Scientist: The target is a GntR family transcriptional regulator from Streptomyces, and the binder is a nanobody.

Target sequence: MTRPSRAAIIERKIRSGEYPPGTRLPGELTMTHEHKVGPGTVRRALDILRDRGLVVTVRARGSFVYDPLPPAPEM

Starting nanobody: QVQLVQSGGGLVQAGGSLRLSCAASVRVSTLALIGWYRQAPGKQRELVADIAMDGGINYADSGKGRFTISRDNAKNTVYLQMNRLKPEDTAVYYCHALSVRNGPYEAWGQGTQVTVSS

Predicted structure:
């Protein structure tokens, strides 16, 4: 894979501190606008990040960056 | 485990003011959300206001413009200042915290009665 997926792009923002640990991510609509992709693409990216332990979604409260962050995957 | 201990509340005439306090057993700056809910008799518990870890504040419409939430990190306490109280503000008020440190975990205070008489 030579081009970063949307999940990888959001993970990079998390690890750079643009989305700090313990904070609430923007809503899916806001992220759709920020990343200039469709809502399905944002949803799939968030699913991947949840599976990797980077994001936790709390019903009626939103999605949050997990604290502590898991180690970055090897290249 | 987060413990929340509330103080304040009581009986007040319409138009009056009350300040609710909630002391946390952990640093409030590490909580994803901390804030206040209320439940009137026969109604569902509803958000009043909360503060996110980054300092972002959210107010429910019912108290907007009359209620102010604040956080004192040094005292590990969150406050709800309620001004121009109305009889419809009568409810049990609950402090609420959400932690995402090592999983999602919610904690609730013991509740305090606020009664606003006409």
């Amino acid at each position: 894979m030579t081009r970063p997926s949307r999940a990888a792009i959001i993970e990079r923002k998390i690890r750079s501190g643009e989305y700090p640990p313990g904070t609430r991510l923007p809503g899916e609509l806001t992220m759709t606008h920020e990343h200039k992709v469709g809502p399905g693409t944002v949803r799939r990216a968030l699913d991947i990040l949840r599976d990797r332990g980077l994001v936790v979604t709390v019903r009626a409260r939103g999605s949050f960056v997990y604290d502590p962050l898991p180690p970055a995957p090897e290249m | 485990q987060v413990q929340l201990v509330q103080s304040g509340g009581g009986l007040v005439q319409a138009g009056g003011s009350l300040r609710l306090s909630c002391a946390a057993s952990v640093r409030v700056s590490t909580l994803a959300l901390i804030g206040w809910y209320r439940q009137a008799p026969g109604k569902q518990r509803e958000l009043v206001a909360d503060i996110a870890m980054d300092g972002g504040i959210n107010y429910a419409d019912s108290g907007k413009g009359r209620f102010t939430i604040s956080r004192d990190n040094a005292k590990n306490t969150v406050y709800l200042q309620m001004n121009r109280l109305k009889p419809e503000d009568t409810a049990v008020y609950y402090c609420h915290a959400l932690s995402v440190r090592n999983g999602p975990y919610e904690a609730w205070g013991q509740g305090t009665q606020v009664t606003v008489s006409s």

What does the site look like?

Colleague: Target strands supply Val56, Val58, Arg61, Phe64 and Val65, and its loops add Pro21, Gly22, Arg24, Tyr66, Asp67 and Pro68, so hydrophobic surface lies among charged groups. All structures and binding effects here are computed with a model, not measured. Numbering runs sequentially along each chain, without an antibody scheme.

Scientist: What does L33P+A52L+V100G do to the starting design?

Colleague: The predicted effect is strongly negative, so the start remains the incumbent. Binder Leu33 in CDR1 normally rests on target Arg61 and Phe64, and binder Val100 in CDR3 on target Gly22, Val56 and Phe64. Binder Ala52 only grazes target Arg24. The variant cannot be placed reliably. Proline and glycine plausibly sacrifice packing and disturb the loops, but their effects cannot be separated.

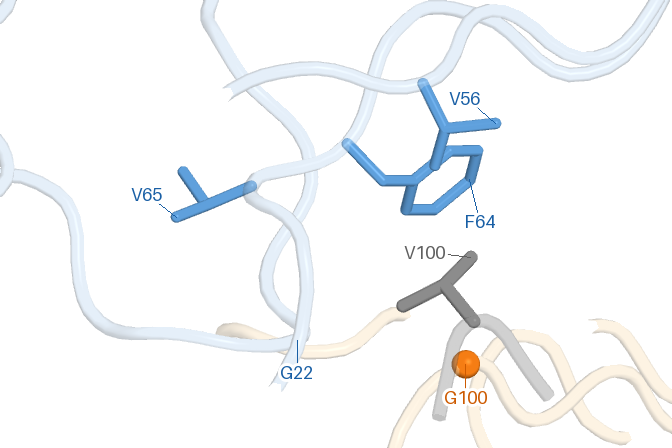
V100G overlaid on the earlier pose near target Gly22, Val56, Phe64 and Val65, with the old side chain gray, the new orange and target residues blue. Here and below, any dashes link polar atoms that lie close in one sampled model; some don't hold up in repeat predictions, and the text doesn't count them.

Scientist: And G56I+H96D?

Colleague: Predicted binding is stronger, and this becomes the incumbent. Binder His96 in CDR3 hydrogen-bonds to target Arg61 and lies against it, whereas aspartate forms a salt bridge. The binder's framework Tyr37, already hydrogen-bonded to that arginine, now packs against it too. Binder position 56 makes no lasting contact either way, so charge pairing is the likelier explanation, though it is not isolated.

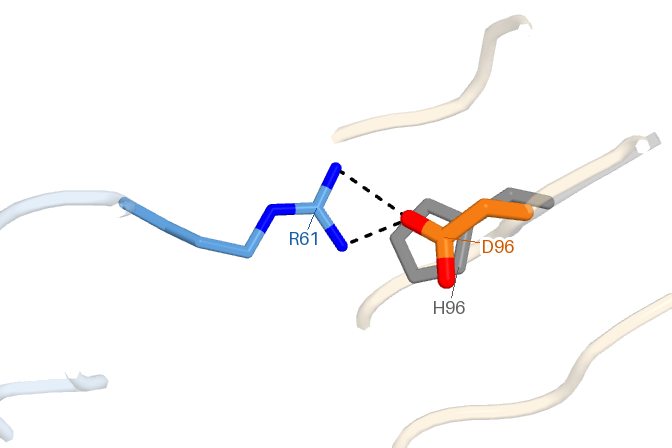
H96D beside target Arg61.

Scientist: How does V100L+E106I compare?

Colleague: It is inferior by the score and is dropped. In CDR3, E106I trades a salt bridge with target Arg61 for packing alone. Binder Leu100 still touches target Val56 and Phe64, but lacks the incumbent valine's contact with target Gly22 and backbone hydrogen bond to target Asp67. Binder Arg101 and Asn102 also lose their bonds to that aspartate. A new salt bridge from binder Asp50 to target Arg24 apparently cannot compensate.

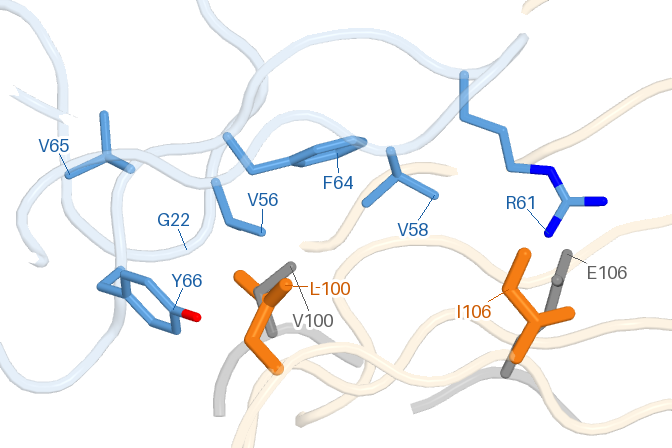
V100L+E106I with target residues including Gly22, Val56, Arg61 and Phe64.

Scientist: What about L98M+N102I?

Colleague: That pair is predicted to impair binding severely. In the incumbent's CDR3, Leu98 sits against target Val58 and Phe64, and binder Asn102 shares a backbone hydrogen bond with target Asp67. No dependable complex emerges for the variant. Flexible methionine may fit less snugly, or branched isoleucine may distort the backbone.

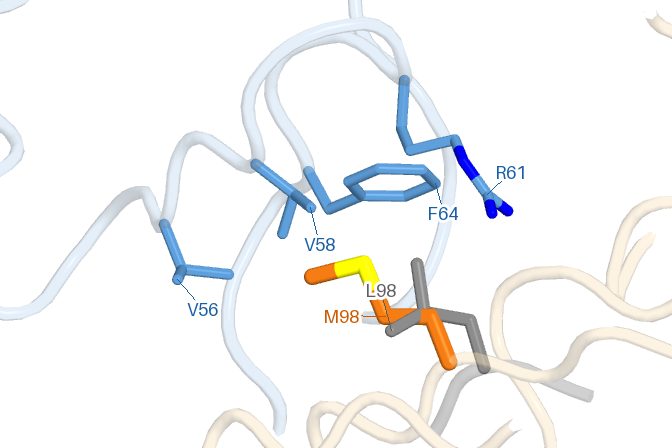
L98M among target Val56, Val58, Arg61 and Phe64.

Scientist: And leucines in that loop, V100L+N102L?

Colleague: Predicted binding is far weaker, with no trustworthy placement. Both original binder residues bond to target Asp67 through their backbones. Leucine has the same backbone groups, but a side chain can change the loop shape that aligns them, which may be what happens here.

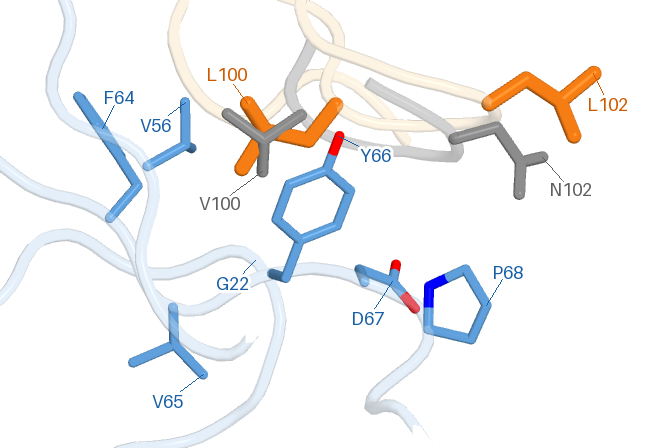
V100L+N102L with target residues including Val56, Phe64, Tyr66 and Asp67.

Scientist: What comes of M53Q+D96W+L98W?

Colleague: It is predicted to be highly deleterious. The mutations replace binder Met53, which leans on target Gly22 from CDR2, the aspartate paired with target Arg61, and the leucine over target Val58 and Phe64. The new arrangement is uncertain, but lost charge and crowding by the tryptophans are reasonable suspects.

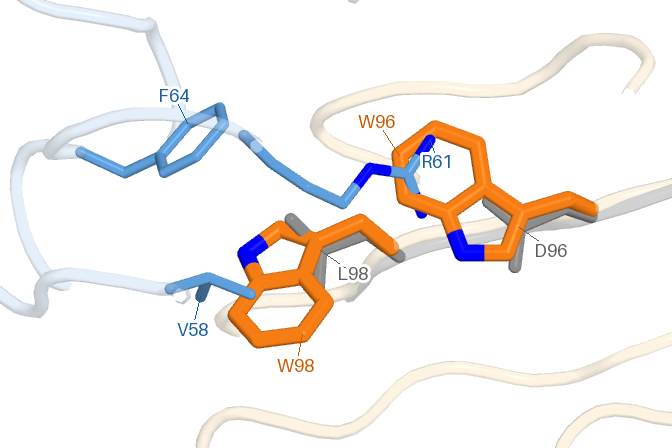
D96W+L98W superimposed on the earlier pose, with target Val58, Arg61 and Phe64.

Scientist: How does D50S+E106R fare?

Colleague: It is far inferior by the score. Binder Asp50 and Glu106 both form salt bridges with target Arg61 in the incumbent. The variant, which finds no convincing pose, removes both acids and could put a positive charge beside that arginine, so repulsion may replace attraction.

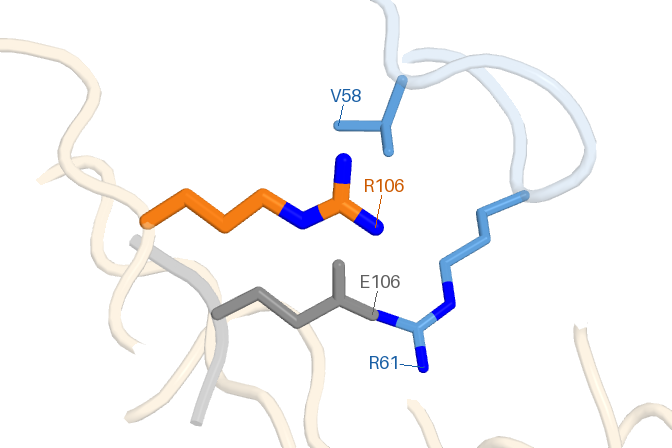
E106R near target Val58 and Arg61.

Scientist: And D54N+D96L+L98S?

Colleague: The predicted effect is sharply negative, and the binding geometry is unresolved. Binder Asp54 only brushes target Thr23, so the other mutations look more consequential. Binder Leu96 cannot form a salt bridge with target Arg61, and a small polar serine at binder position 98 would cover target Val58 and Phe64 poorly.

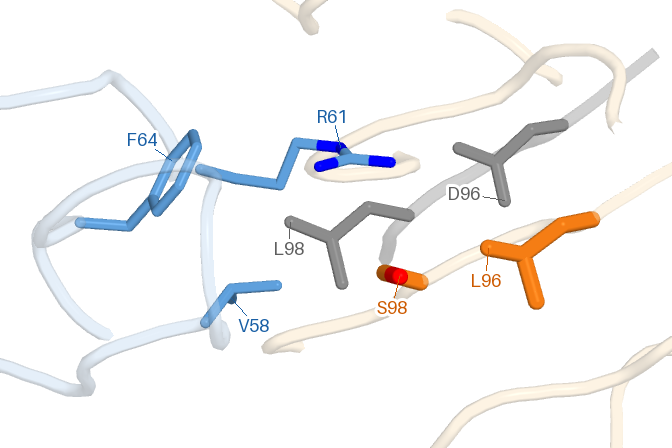
D96L+L98S with target Val58, Arg61 and Phe64.

Scientist: What does D54I+N102R give?

Colleague: Much weaker predicted binding, so G56I+H96D stays the incumbent. Arginine might seem a natural partner for target Asp67, but binder Asn102 engages that residue backbone to backbone. Asparagine may support a turn that its replacements do not. Without a reliable structure that is conjecture, and losing binder Asp54 at the edge of target Thr23 could matter too.

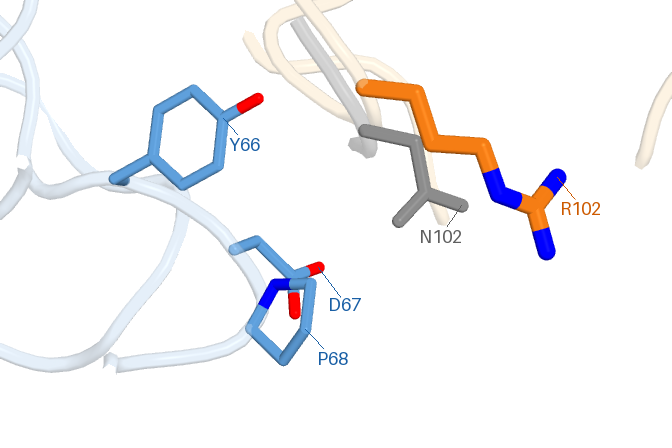
N102R beside target Tyr66, Asp67 and Pro68.

Scientist: What happens with D50W+P104F?

Colleague: It is predicted to improve binding and takes over as incumbent. Binder Pro104 in CDR3 reaches only target Val56, while phenylalanine spans target Val56, Val58 and Tyr66, a hydrophobic patch that should suit an aromatic ring. In CDR2, binder Trp50 gives up the salt bridge to target Arg61 and lies against target Arg24. Nearby, binder Leu98 gains contact with target Arg61, and binder Val100 shifts from target Val56 and Phe64 to Tyr66. Either mutation could contribute.

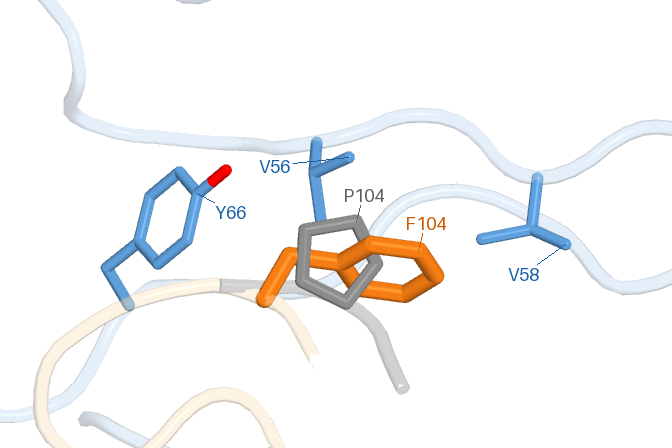
P104F with target Val56, Val58 and Tyr66.

Scientist: From there, what about V100K+F104V?

Colleague: The variant is predicted to be strongly deleterious and has no credible docked arrangement. Lysine brings a long, charged chain where binder Val100 meets target Gly22 and Tyr66 and bonds to the backbone of target Asp67. At binder position 104, valine is probably too short to cover the phenylalanine's patch.

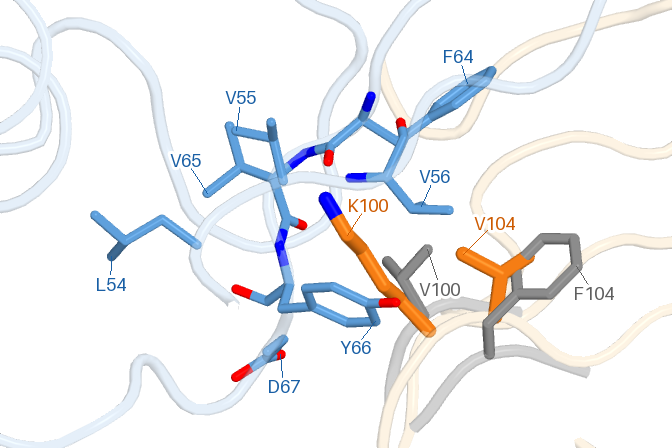
V100K+F104V laid over the earlier pose, with target residues including Val56, Phe64, Tyr66 and Asp67.

Scientist: And A32W+W50D?

Colleague: Predicted binding is far weaker. Binder Ala32 in CDR1 sits against target Phe64, where tryptophan may not fit, and W50D removes the ring resting on target Arg24. The modelled complex is too uncertain to show which matters.

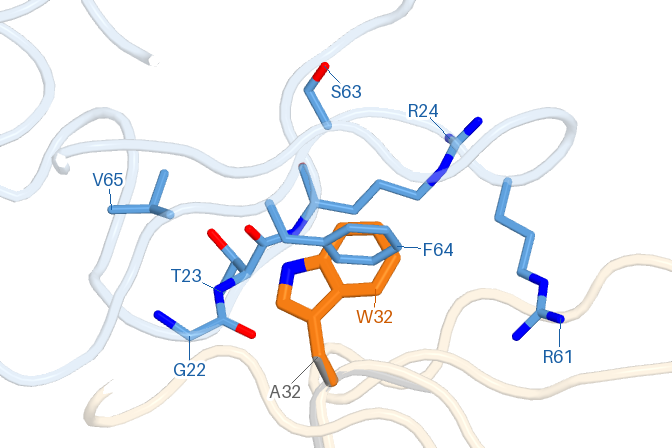
A32W placed on the earlier pose, with target residues including Gly22, Arg24, Arg61 and Phe64.

Scientist: How about W50D+N58D+Y105D?

Colleague: This is predicted to be beneficial and becomes the incumbent. The contacts do not explain why: packing against target Arg24 goes, and none of the new binder aspartates holds a steady target contact. Longer-range attraction to the target's arginines is one possibility. Since W50D is tolerated here, A32W looks the likelier problem in the previous variant.

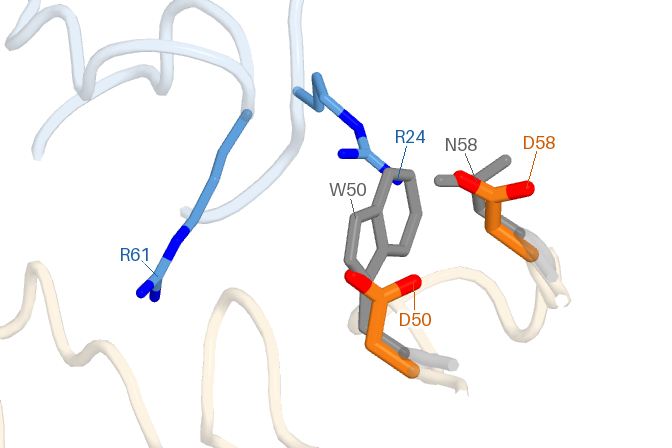
W50D+N58D with target Arg24 and Arg61.

Scientist: What is the effect of M53R+F104P?

Colleague: The predicted effect is large and negative. Binder Arg53 keeps methionine's contact with target Gly22, adding a hydrogen bond to the target's Pro21 backbone and a salt bridge to its Asp67. Yet binder Pro104 retreats to target Val56 alone. Binder Leu98 loses target Arg61, and binder Val100 slips back to target Val56 and Phe64, leaving Tyr66 and the Asp67 backbone. The added polar contacts seemingly cannot offset these CDR3 changes.

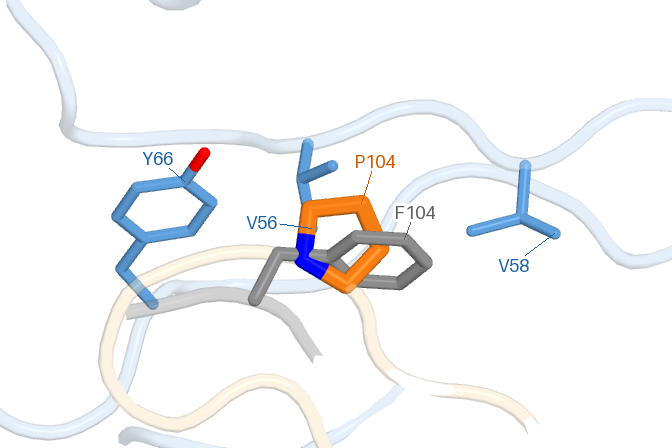
F104P with target Val56, Val58 and Tyr66.

Scientist: And L33I+R101S?

Colleague: It is predicted to impair binding greatly. Binder Ile33 retains target Phe64 but loses leucine's contact with target Arg61. Binder position 101 merely skims target Asp67 with either side chain. Leucine's shape may matter, although so small a contact change hardly explains so large an effect.

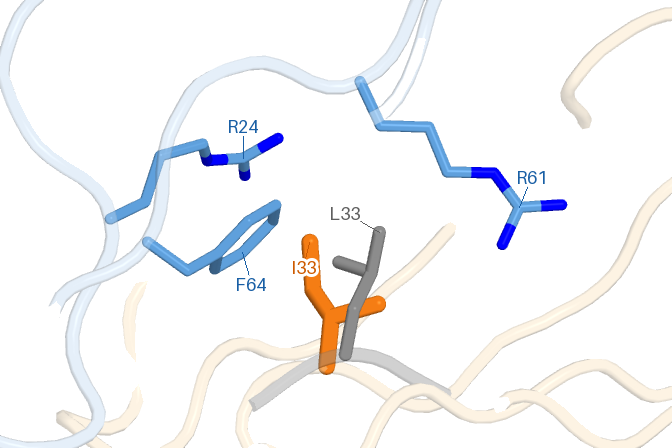
L33I near target Arg24, Arg61 and Phe64.

Scientist: Where does G103D+F104W stand?

Colleague: By the score, it is far inferior to the incumbent. Binder Trp104 keeps target Val56 and Val58 but misses Tyr66, and binder Leu98 loses target Arg61. Binder position 103 remains at the fringe of target Tyr66. The larger ring may sit awkwardly, or replacing glycine may strain the loop.

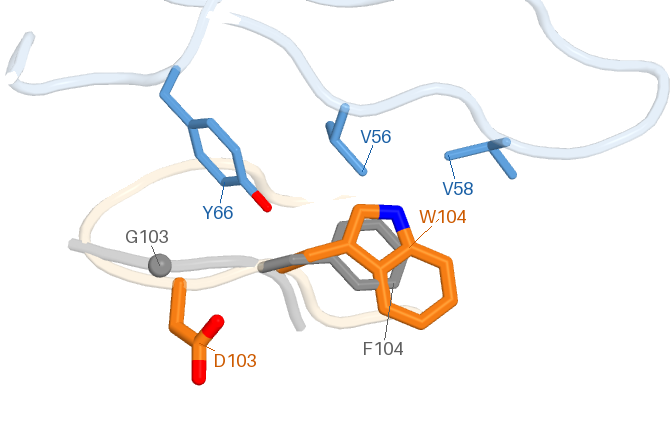
G103D+F104W with target Val56, Val58 and Tyr66.

Scientist: What about A52Y+M53N+F104L?

Colleague: Predicted binding is much weaker. Unlike alanine, binder Tyr52 packs against target Arg24 and Phe64 and hydrogen-bonds to the target's Arg24 and Arg61 backbone. Binder Asn53 swaps packing on target Gly22 for a hydrogen bond to its backbone, and binder Asp50 and Asp58 gain salt bridges to target Arg61 and Arg24, respectively. However, binder Leu104 reaches only target Val56, while target Arg61 loses its hydrogen bond with binder Tyr37 and its packing with binder Leu98. Those losses may outweigh the CDR2 gains.

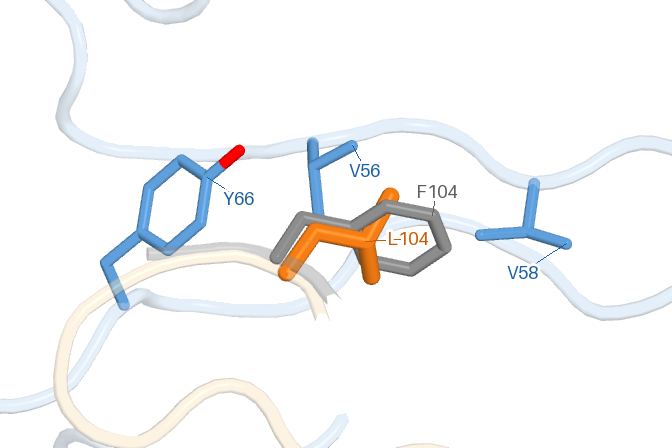
F104L with target Val56, Val58 and Tyr66.

Scientist: Which design is best overall?

Colleague: The one carrying G56I+N58D+H96D+P104F+Y105D, with binder position 50 back at aspartate. It is far superior to the start by the score, and its interface is predicted with confidence.

Final nanobody: QVQLVQSGGGLVQAGGSLRLSCAASVRVSTLALIGWYRQAPGKQRELVADIAMDGIIDYADSGKGRFTISRDNAKNTVYLQMNRLKPEDTAVYYCDALSVRNGFDEAWGQGTQVTVSS

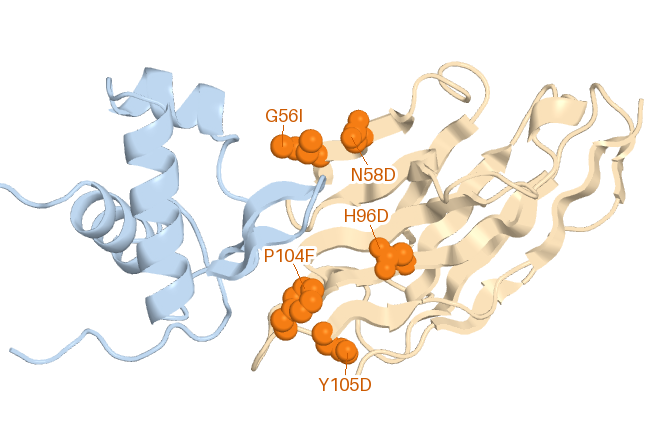
The final complex, with the target pale blue, the binder pale orange and side chains that differ from the start as orange spheres.

Scientist: So what does this target want from a binder?

Colleague: The predictions favor surrounding target Arg61 with acids at binder positions 96 and 106 and a hydrogen-bonding tyrosine at 37. They favor binder leucines at 33 and 98 against target Arg61 and Phe64, with a small residue at binder position 32 and binder Met53 over target Gyl22's loop. Binder Phe104 covers target Val56, Val58 and Tyr66, while binder Val100 and Asn102 hold the backbone of target Asp67.

Because the mutations come in groups, these preferences are inferences. The predictions disfavor removing the acids at binder positions 96 and 106, putting bulk at 32 or 98, replacing the backbone-bonding residues at 100 and 102, or resizing the side chain at 104. Extra CDR2 contacts appear to be a poor trade for the packing and hydrogen bonds around CDR3 and target Arg61.